A histidine on a helical face of the target, the CRISPR-associated endoribonuclease Cas2 from Actinomycetes, offers a binder both a flat ring to lie against and nitrogens for hydrogen bonding. The binder here is a nanobody. All structures and binding effects described below are computational predictions, not laboratory measurements.

Target sequence: MELLITYDVDTTTPEGERRLRRVAKICEGIGHRVQKSVFEVVCTPPQRLHLEAHLQATIDPTLDSVRIYHLDRGTFHTAKHLGAAIDAAHHDPLII

Starting nanobody: QVQLQESGGGLVQAGGSLRLSCAASGRTSSILIMGWFRQAPGKEREFVATIVWSDGSSYYTDSVKGRFTISRDNAKNTVYLQMNSLKPDDTAVYYCAAQLPDDDYYYYGDEYKYWGQGTQVTVSS

Predicted complex (target, then binder):
């Protein structure tokens, strides 16, 4: 299944900045960052359940929001990107 | 710091039922997910079922859908696997597993940090 994940974490406190880093690490572990707070994920149904449980346990529901769009298979392949791109693996020591 | 103890395994005839239990102890207030896996002799360990602790959402491998039910009792920190209509192919050691949030690492899919010792289920024809 294909998921598009977008999030907005309140970083007005050090605790909020920690939550933002944790949300980003959760998404990086299973998906690809396409924008600052936007990830594309290809996963199985149990992986989706686990991902959603981790995000729910990490955010503060009174301050933060996460949106998860369930997309038809093949949707990411049709995406059109304009402007600068983010590549999470861009600066790995062995990758140019 | 979570310990898992399975119970309820045994010998049963085909078509019979068993209920497995897995009691969690230690730092159980942060349990996120629990699941059941099984391993037959000479085979790789395979996923059976998982349950999200907070809301009870569950998922089953295709071979057990409609026959097995995973459930939890939050007050007892226990997960159950009700196994009905058992077949000889269900013979395996059944393992309980748990995932907790980890400050340094996050686990996804079928990767679990904490495991029980396993309980033998034998289904005779």
């Amino acid at each position: 299944m294909e998921l598009l994940i977008t999030y907005d974490v309140d970083t007005t406190t050090p605790e909020g900045e920690r939550r933002l880093r944790r949300v980003a690490k959760i998404c990086e572990g299973i998906g690809h960052r396409v924008q600052k707070s936007v990830f594309e994920v290809v996963c199985t149904p149990p992986q989706r359940l686990h991902l959603e449980a981790h995000l729910q346990a990490t955010i503060d529901p009174t301050l933060d929001s996460v949106r998860i769009y369930h997309l038809d298979r093949g949707t990411f392949h049709t995406a059109k990107h304009l402007g600068a791109a983010i590549d999470a693996a861009h600066h790995d020591p062995l990758i140019i | 710091q979570v310990q898992l103890q399975e119970s309820g395994g045994g010998l049963v005839q085909a078509g019979g039922s068993l209920r497995l239990s897995c009691a969690a102890s230690g730092r159980t207030s942060s349990i996120l997910i629990m699941g059941w896996f099984r391993q037959a002799p000479g085979k790789e360990r395979e996923f059976v079922a998982t349950i999200v602790w907070s809301d009870g959402s569950s998922y089953y491998t295709d071979s057990v859908k409609g026959r097995f039910t995973i459930s939890r009792d939050n007050a007892k920190n226990t997960v159950y696997l009700q196994m009905n209509s058992l077949k000889p192919d269900d013979t395996a050691v059944y393992y309980c597993a748990a995932q907790l949030p980890d400050d340094d690492y996050y686990y996804y899919g079928d990767e679990y940090k904490y495991w029980g010792q396993g309980t033998q289920v034998t289904v005779s024809s």

Numbering runs sequentially along each chain, without an antibody scheme. The histidine is the target's His50, initially contacted by the binder's Ile33, Thr50, Gly109 and Tyr112. Each mutant carries one replacement in the binder and is compared with the incumbent, the best design so far.

## Y59R

Engineered into the starting design, Y59R is predicted to leave binding about the same. In CDR2, Tyr59 rests on the target's Pro45 and Pro46. Arginine instead meets the target's Leu49, forms a salt bridge with Glu52 and hydrogen-bonds to Gln56. The pose shifts, and the binder's Ile33 and Thr50 lose contact with the target's His50, so gains and losses may cancel. The incumbent stays.

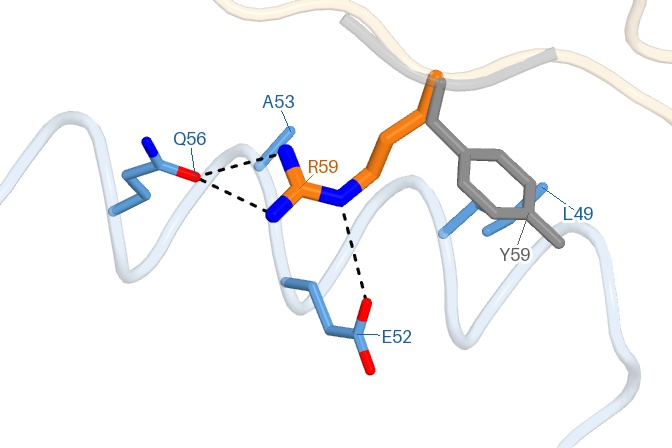
Y59R near the target's Leu49, Glu52 and Gln56, with the old binder laid onto the new pose, the old side chain gray, the new one orange and target residues blue. Dashes in these pictures mark polar contacts in a single prediction; the text counts only contacts that most of the models share.

## P101I

With P101I, predicted binding improves. Pro101 in CDR3 has no consistent contact, whereas isoleucine reaches the target's Ala57, and the binder's Ser57 picks up the target's Leu49. The added nonpolar contact appears to outweigh several losses, including the salt bridge from the binder's Asp103 to the target's Arg22. This mutant becomes the incumbent.

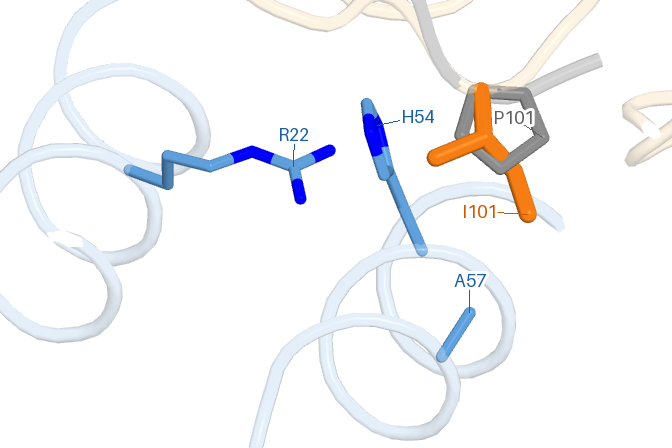
P101I with the target's Arg22, His54 and Ala57.

## L32I

In the L32I mutant, the binder's modelled hold on the target is stronger. This CDR1 side chain keeps the target's Ala53 and His54 and adds Ala57, while the binder's Gln99 gains hydrogen bonds to the target's His50 and His54. Branching nearer the backbone may fit this helix surface better. The replacement is carried forward.

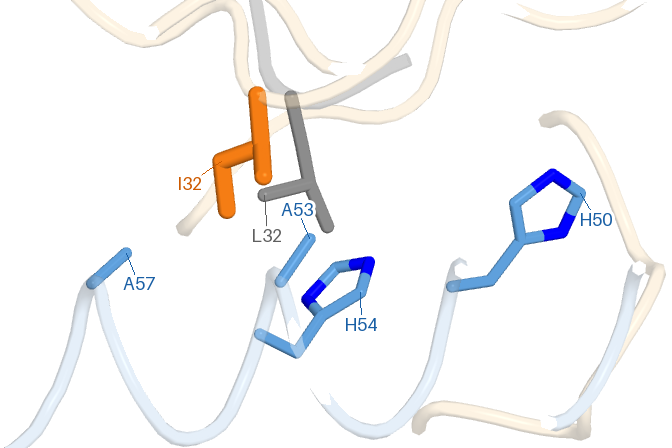
L32I with the target's His50, Ala53, His54 and Ala57.

## Y112F

All told, the Y112F mutant is expected to bind more strongly. The CDR3 ring still lies against the target's His50, but removing the hydroxyl removes its hydrogen bond there. The binder's Gln99 also loses its bond to that histidine. These losses do not explain the gain, though they suggest the hydroxyl is dispensable. Phe112 joins the incumbent.

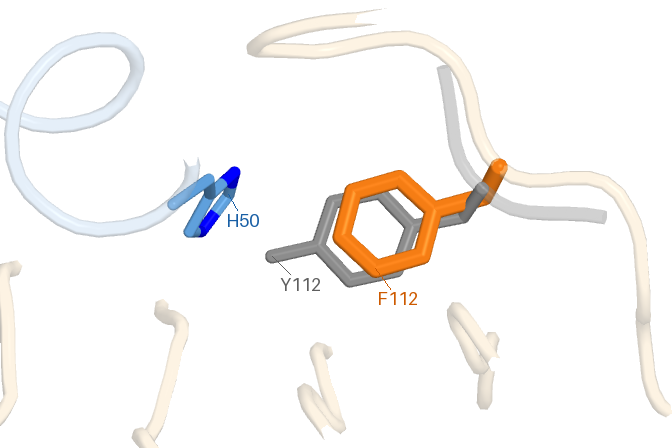
Y112F with the target's His50.

## I33T

Introduced into the incumbent, I33T loosens predicted binding. Both side chains at this CDR1 position touch the target's His50, and the binder's Glu111 even gains a hydrogen bond to it. Threonine may put a hydroxyl where nonpolar surface is preferred. The incumbent keeps Ile33.

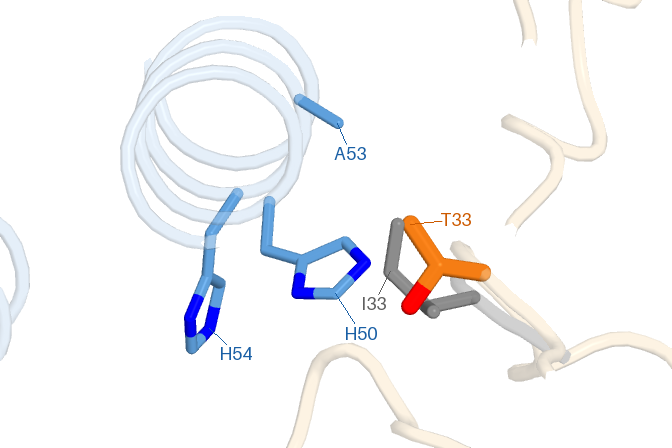
I33T with the target's His50, Ala53 and His54.

## I33V

As for I33V, computed binding improves. Valine keeps the contact with the target's His50, and no other contact changes. It has roughly threonine's shape without the polarity and is one carbon smaller than isoleucine, which suggests a snug, nonpolar space. Val33 is carried forward.

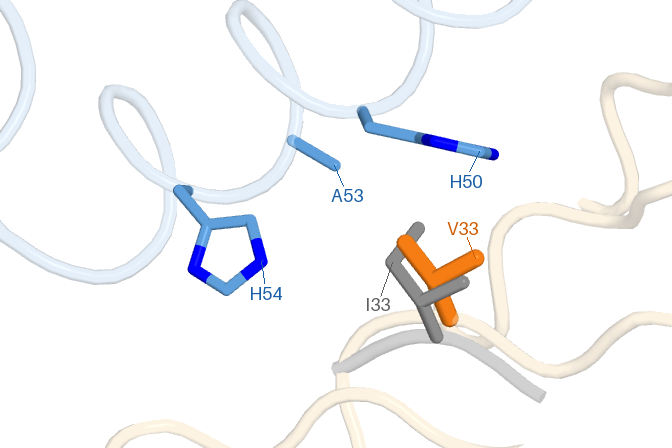
I33V with the target's His50, Ala53 and His54.

## V33Q

In the V33Q mutant, the predicted hold is far weaker. Valine sits against the target's His50, but with glutamine the binder has no reliable placement, so its contacts cannot be interpreted. A longer, polar side chain plausibly clashes with the preference inferred above. Val33 stays.

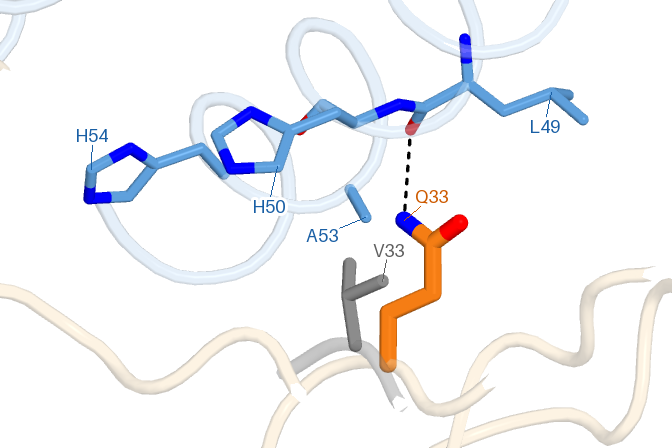
V33Q with the target's Leu49, His50, Ala53 and His54.

## T50S

Overall, the T50S mutant is predicted to bind much as before. At this CDR2 position, serine and threonine both touch and hydrogen-bond to the target's His50. The shared hydroxyl seems sufficient, with threonine's methyl adding little. The incumbent keeps Thr50.

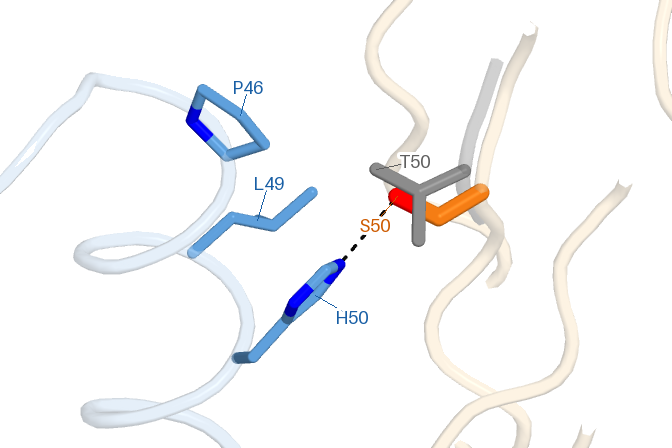
T50S with the target's Pro46, Leu49 and His50.

## F112I

Built into the incumbent, F112I sharply loosens modelled binding. Isoleucine fails to maintain phenylalanine's contact with the target's His50, and the binder's Asp110, also in CDR3, loses its hydrogen bond there. New backbone hydrogen bonds from the binder's Ile101 to the target's Arg22 and His54 do not compensate. A flat ring may be needed against His50, and Phe112 stays.

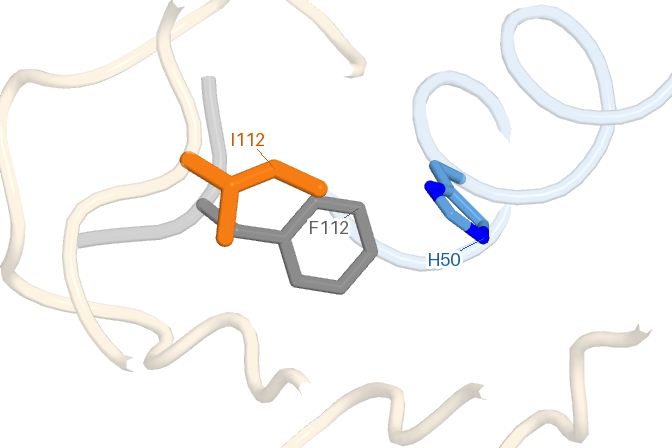
F112I with the target's His50.

## V33L

On the matter of V33L, predicted binding suffers badly. Leucine keeps the target's His50 and adds Ala53, but the binder's Ile32 loses that alanine. Hydrogen bonds from the binder's Gln99 to the target's His54 and from its Asp110 to the target's His50 also disappear. Leucine's bulk, farther from the backbone, may displace these neighbors. Val33 is retained.

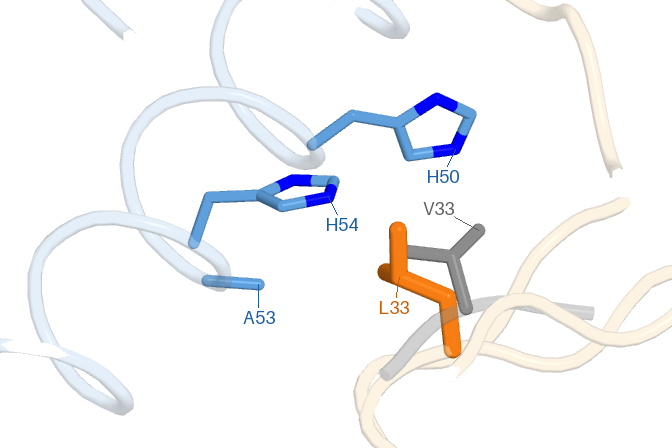
V33L with the target's His50, Ala53 and His54.

## F112L

In the F112L mutant, the computed hold is much weaker. Leucine still touches the target's His50, yet the binder's Gln99 and Asp110 lose their hydrogen bonds to the histidines, and its Ile32 leaves the target's Ala53. With both aliphatic replacements faring poorly, aromatic shape seems more important than hydrophobicity alone. Phe112 remains.

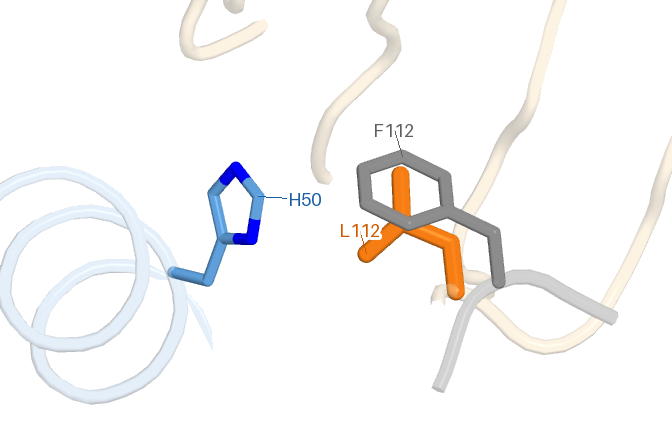
F112L with the target's His50.

## Y59I

All told, the Y59I mutant is expected to bind far more weakly. Isoleucine keeps the target's Pro45 and Pro46 and adds Leu49, but the binder's Asp110 loses the target's Gln47 and its bond to His50, and the binder's Ile32 loses Ala53. Since arginine was tolerated in the starting design, reach may matter here more than aromaticity. Tyr59 stays.

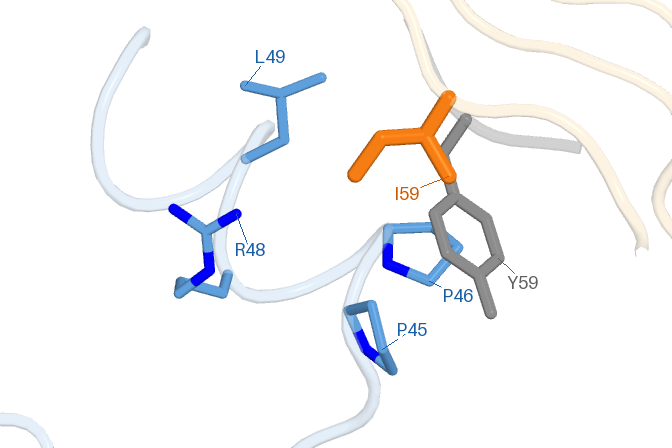
Y59I with the target's Pro45, Pro46, Arg48 and Leu49.

## D102Q

Placed in the incumbent, D102Q roughly preserves predicted binding. Asp102 in CDR3 only grazes the target's Arg22, and glutamine brushes Arg22 and His54. The negative charge probably contributes little at such a marginal contact. The incumbent is unchanged.

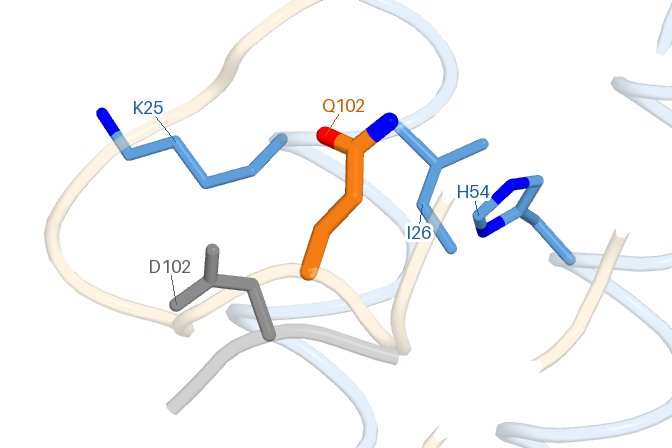
D102Q with the target's Lys25, Ile26 and His54.

## D110E

With D110E, modelled binding suffers. Aspartate touches the target's Gln47 and His50 and hydrogen-bonds to the latter, while glutamate keeps only Gln47. The charge is the same, so the extra methylene probably carries the carboxylate out of position. Asp110 is retained.

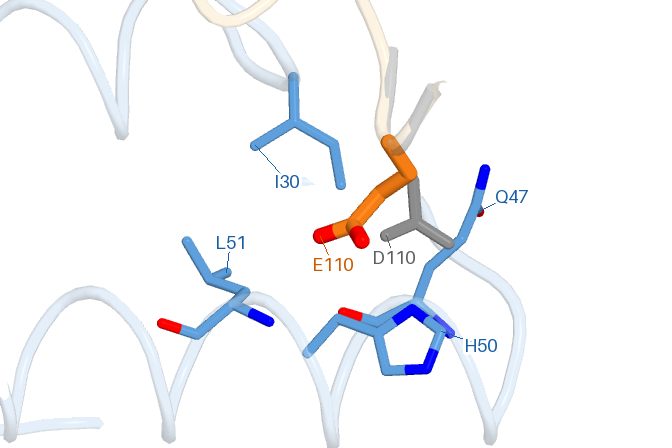
D110E with the target's Ile30, Gln47, His50 and Leu51.

## Y108L

In the Y108L mutant, the predicted hold is essentially unchanged. Tyr108 in CDR3 had broad contacts in the starting design, but in the incumbent it merely skims the target's Gly29, as does leucine. The ring seems to have little left to contribute. The incumbent stands.

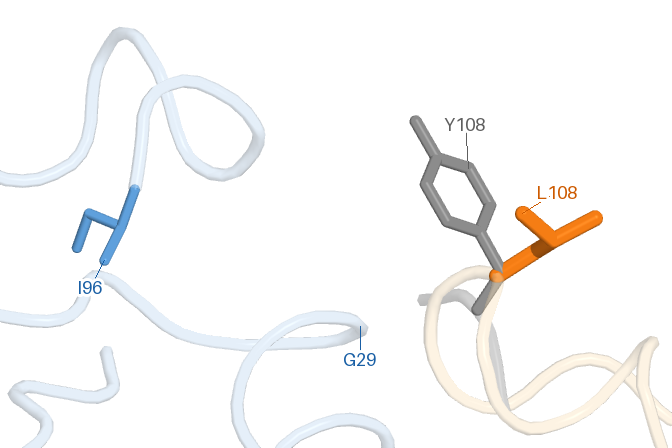
Y108L with the target's Gly29 and Ile96.

## I32M

Overall, the I32M mutant is predicted to bind much more weakly. Methionine still meets the target's Ala53 and His54, but the binder's Gln99 and Asp110 lose their hydrogen bonds to the histidines. A long, flexible side chain may brace the surrounding loops less well than compact isoleucine. Ile32 stays.

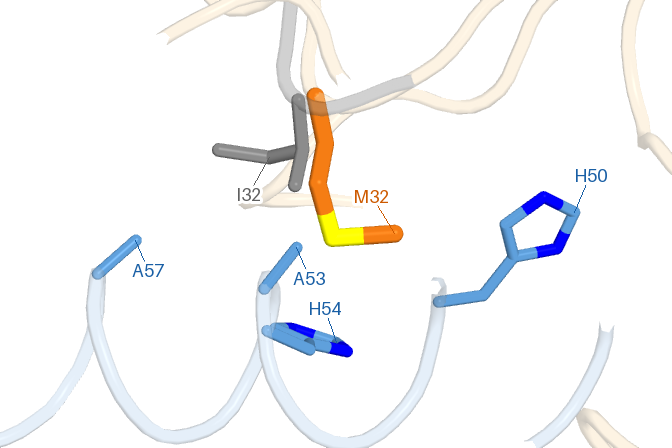
I32M with the target's His50, Ala53, His54 and Ala57.

## Y107R

Engineered into the incumbent, Y107R leaves computed binding about the same. Tyr107 in CDR3 covers the target's Ile26, Ile30 and His54, while arginine finds no lasting contact. The binder's Tyr106 takes over at Ile26 and His54, hydrogen-bonding to the latter, which may offset the loss. The incumbent keeps Tyr107.

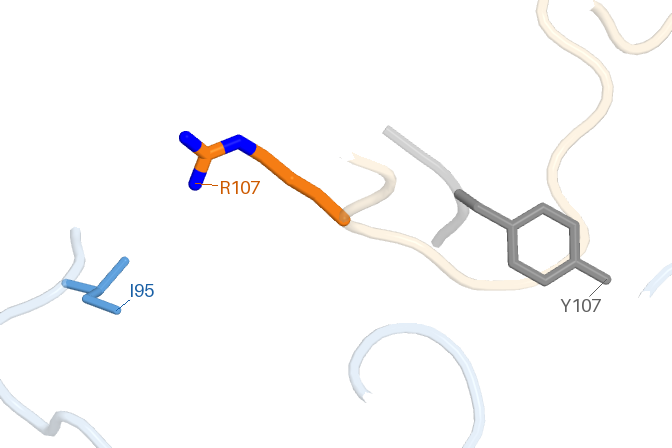
Y107R with the target's Ile95, the old binder laid onto the new pose.

## S58W

On the matter of S58W, predicted binding is essentially unaffected. Serine and tryptophan at this CDR2 position each make only a glancing contact with the target's Leu49, so the large ring probably finds little to cover. Ser58 stays.

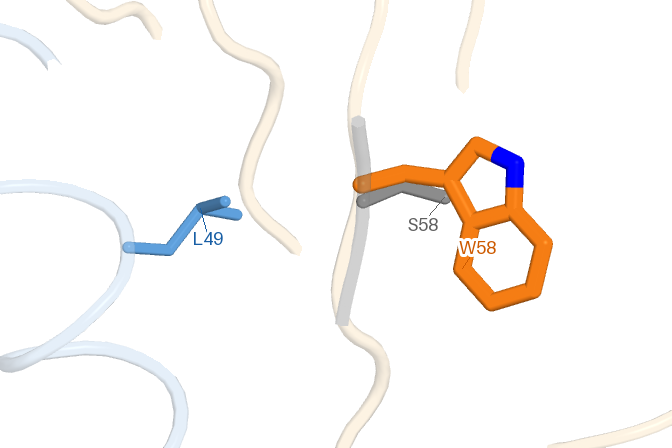
S58W with the target's Leu49.

## The resulting design

The best design combines P101I, L32I, Y112F and I33V. It is predicted to bind far better than the starting nanobody, and its interface is modelled with confidence.

Final sequence: QVQLQESGGGLVQAGGSLRLSCAASGRTSSIIVMGWFRQAPGKEREFVATIVWSDGSSYYTDSVKGRFTISRDNAKNTVYLQMNSLKPDDTAVYYCAAQLIDDDYYYYGDEFKYWGQGTQVTVSS

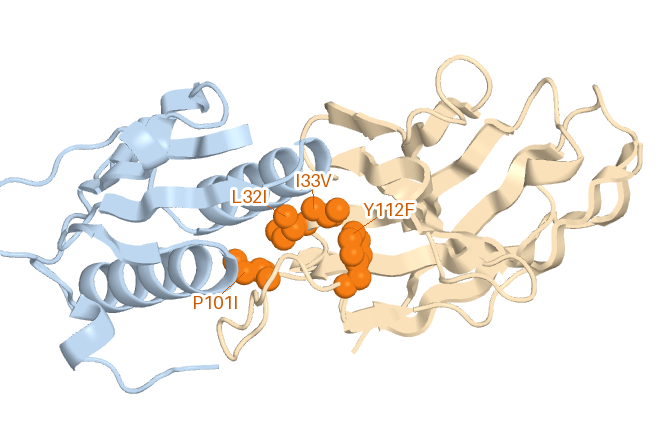
The whole final complex, with the target pale blue, the binder pale orange and side chains that differ from the start shown as orange spheres.

## What the target wants

The predictions favor a close fit around the target's His50. On the binder, that means a small, nonpolar valine at 33, an aromatic ring at 112 (phenylalanine over tyrosine), threonine or serine at 50, and aspartate rather than glutamate at 110.

Farther along the helix, they favor isoleucine at binder positions 32 and 101, against the target's Ala53, His54 and Ala57. The binder's Gln99 hydrogen-bonds to His54, though it was never replaced, and its Tyr59 covers the target's Pro45 and Pro46. Binder positions 58, 102, 107 and 108 each tolerate the one replacement tried, without gain.

The predictions disfavor polar or longer side chains at binder position 33, aliphatic ones at 112, methionine at 32 and isoleucine at 59. Several of these keep or even add local contacts while the hydrogen bond from the binder's Asp110 to the target's His50 disappears, so a replacement is best judged by its effect on the whole interface.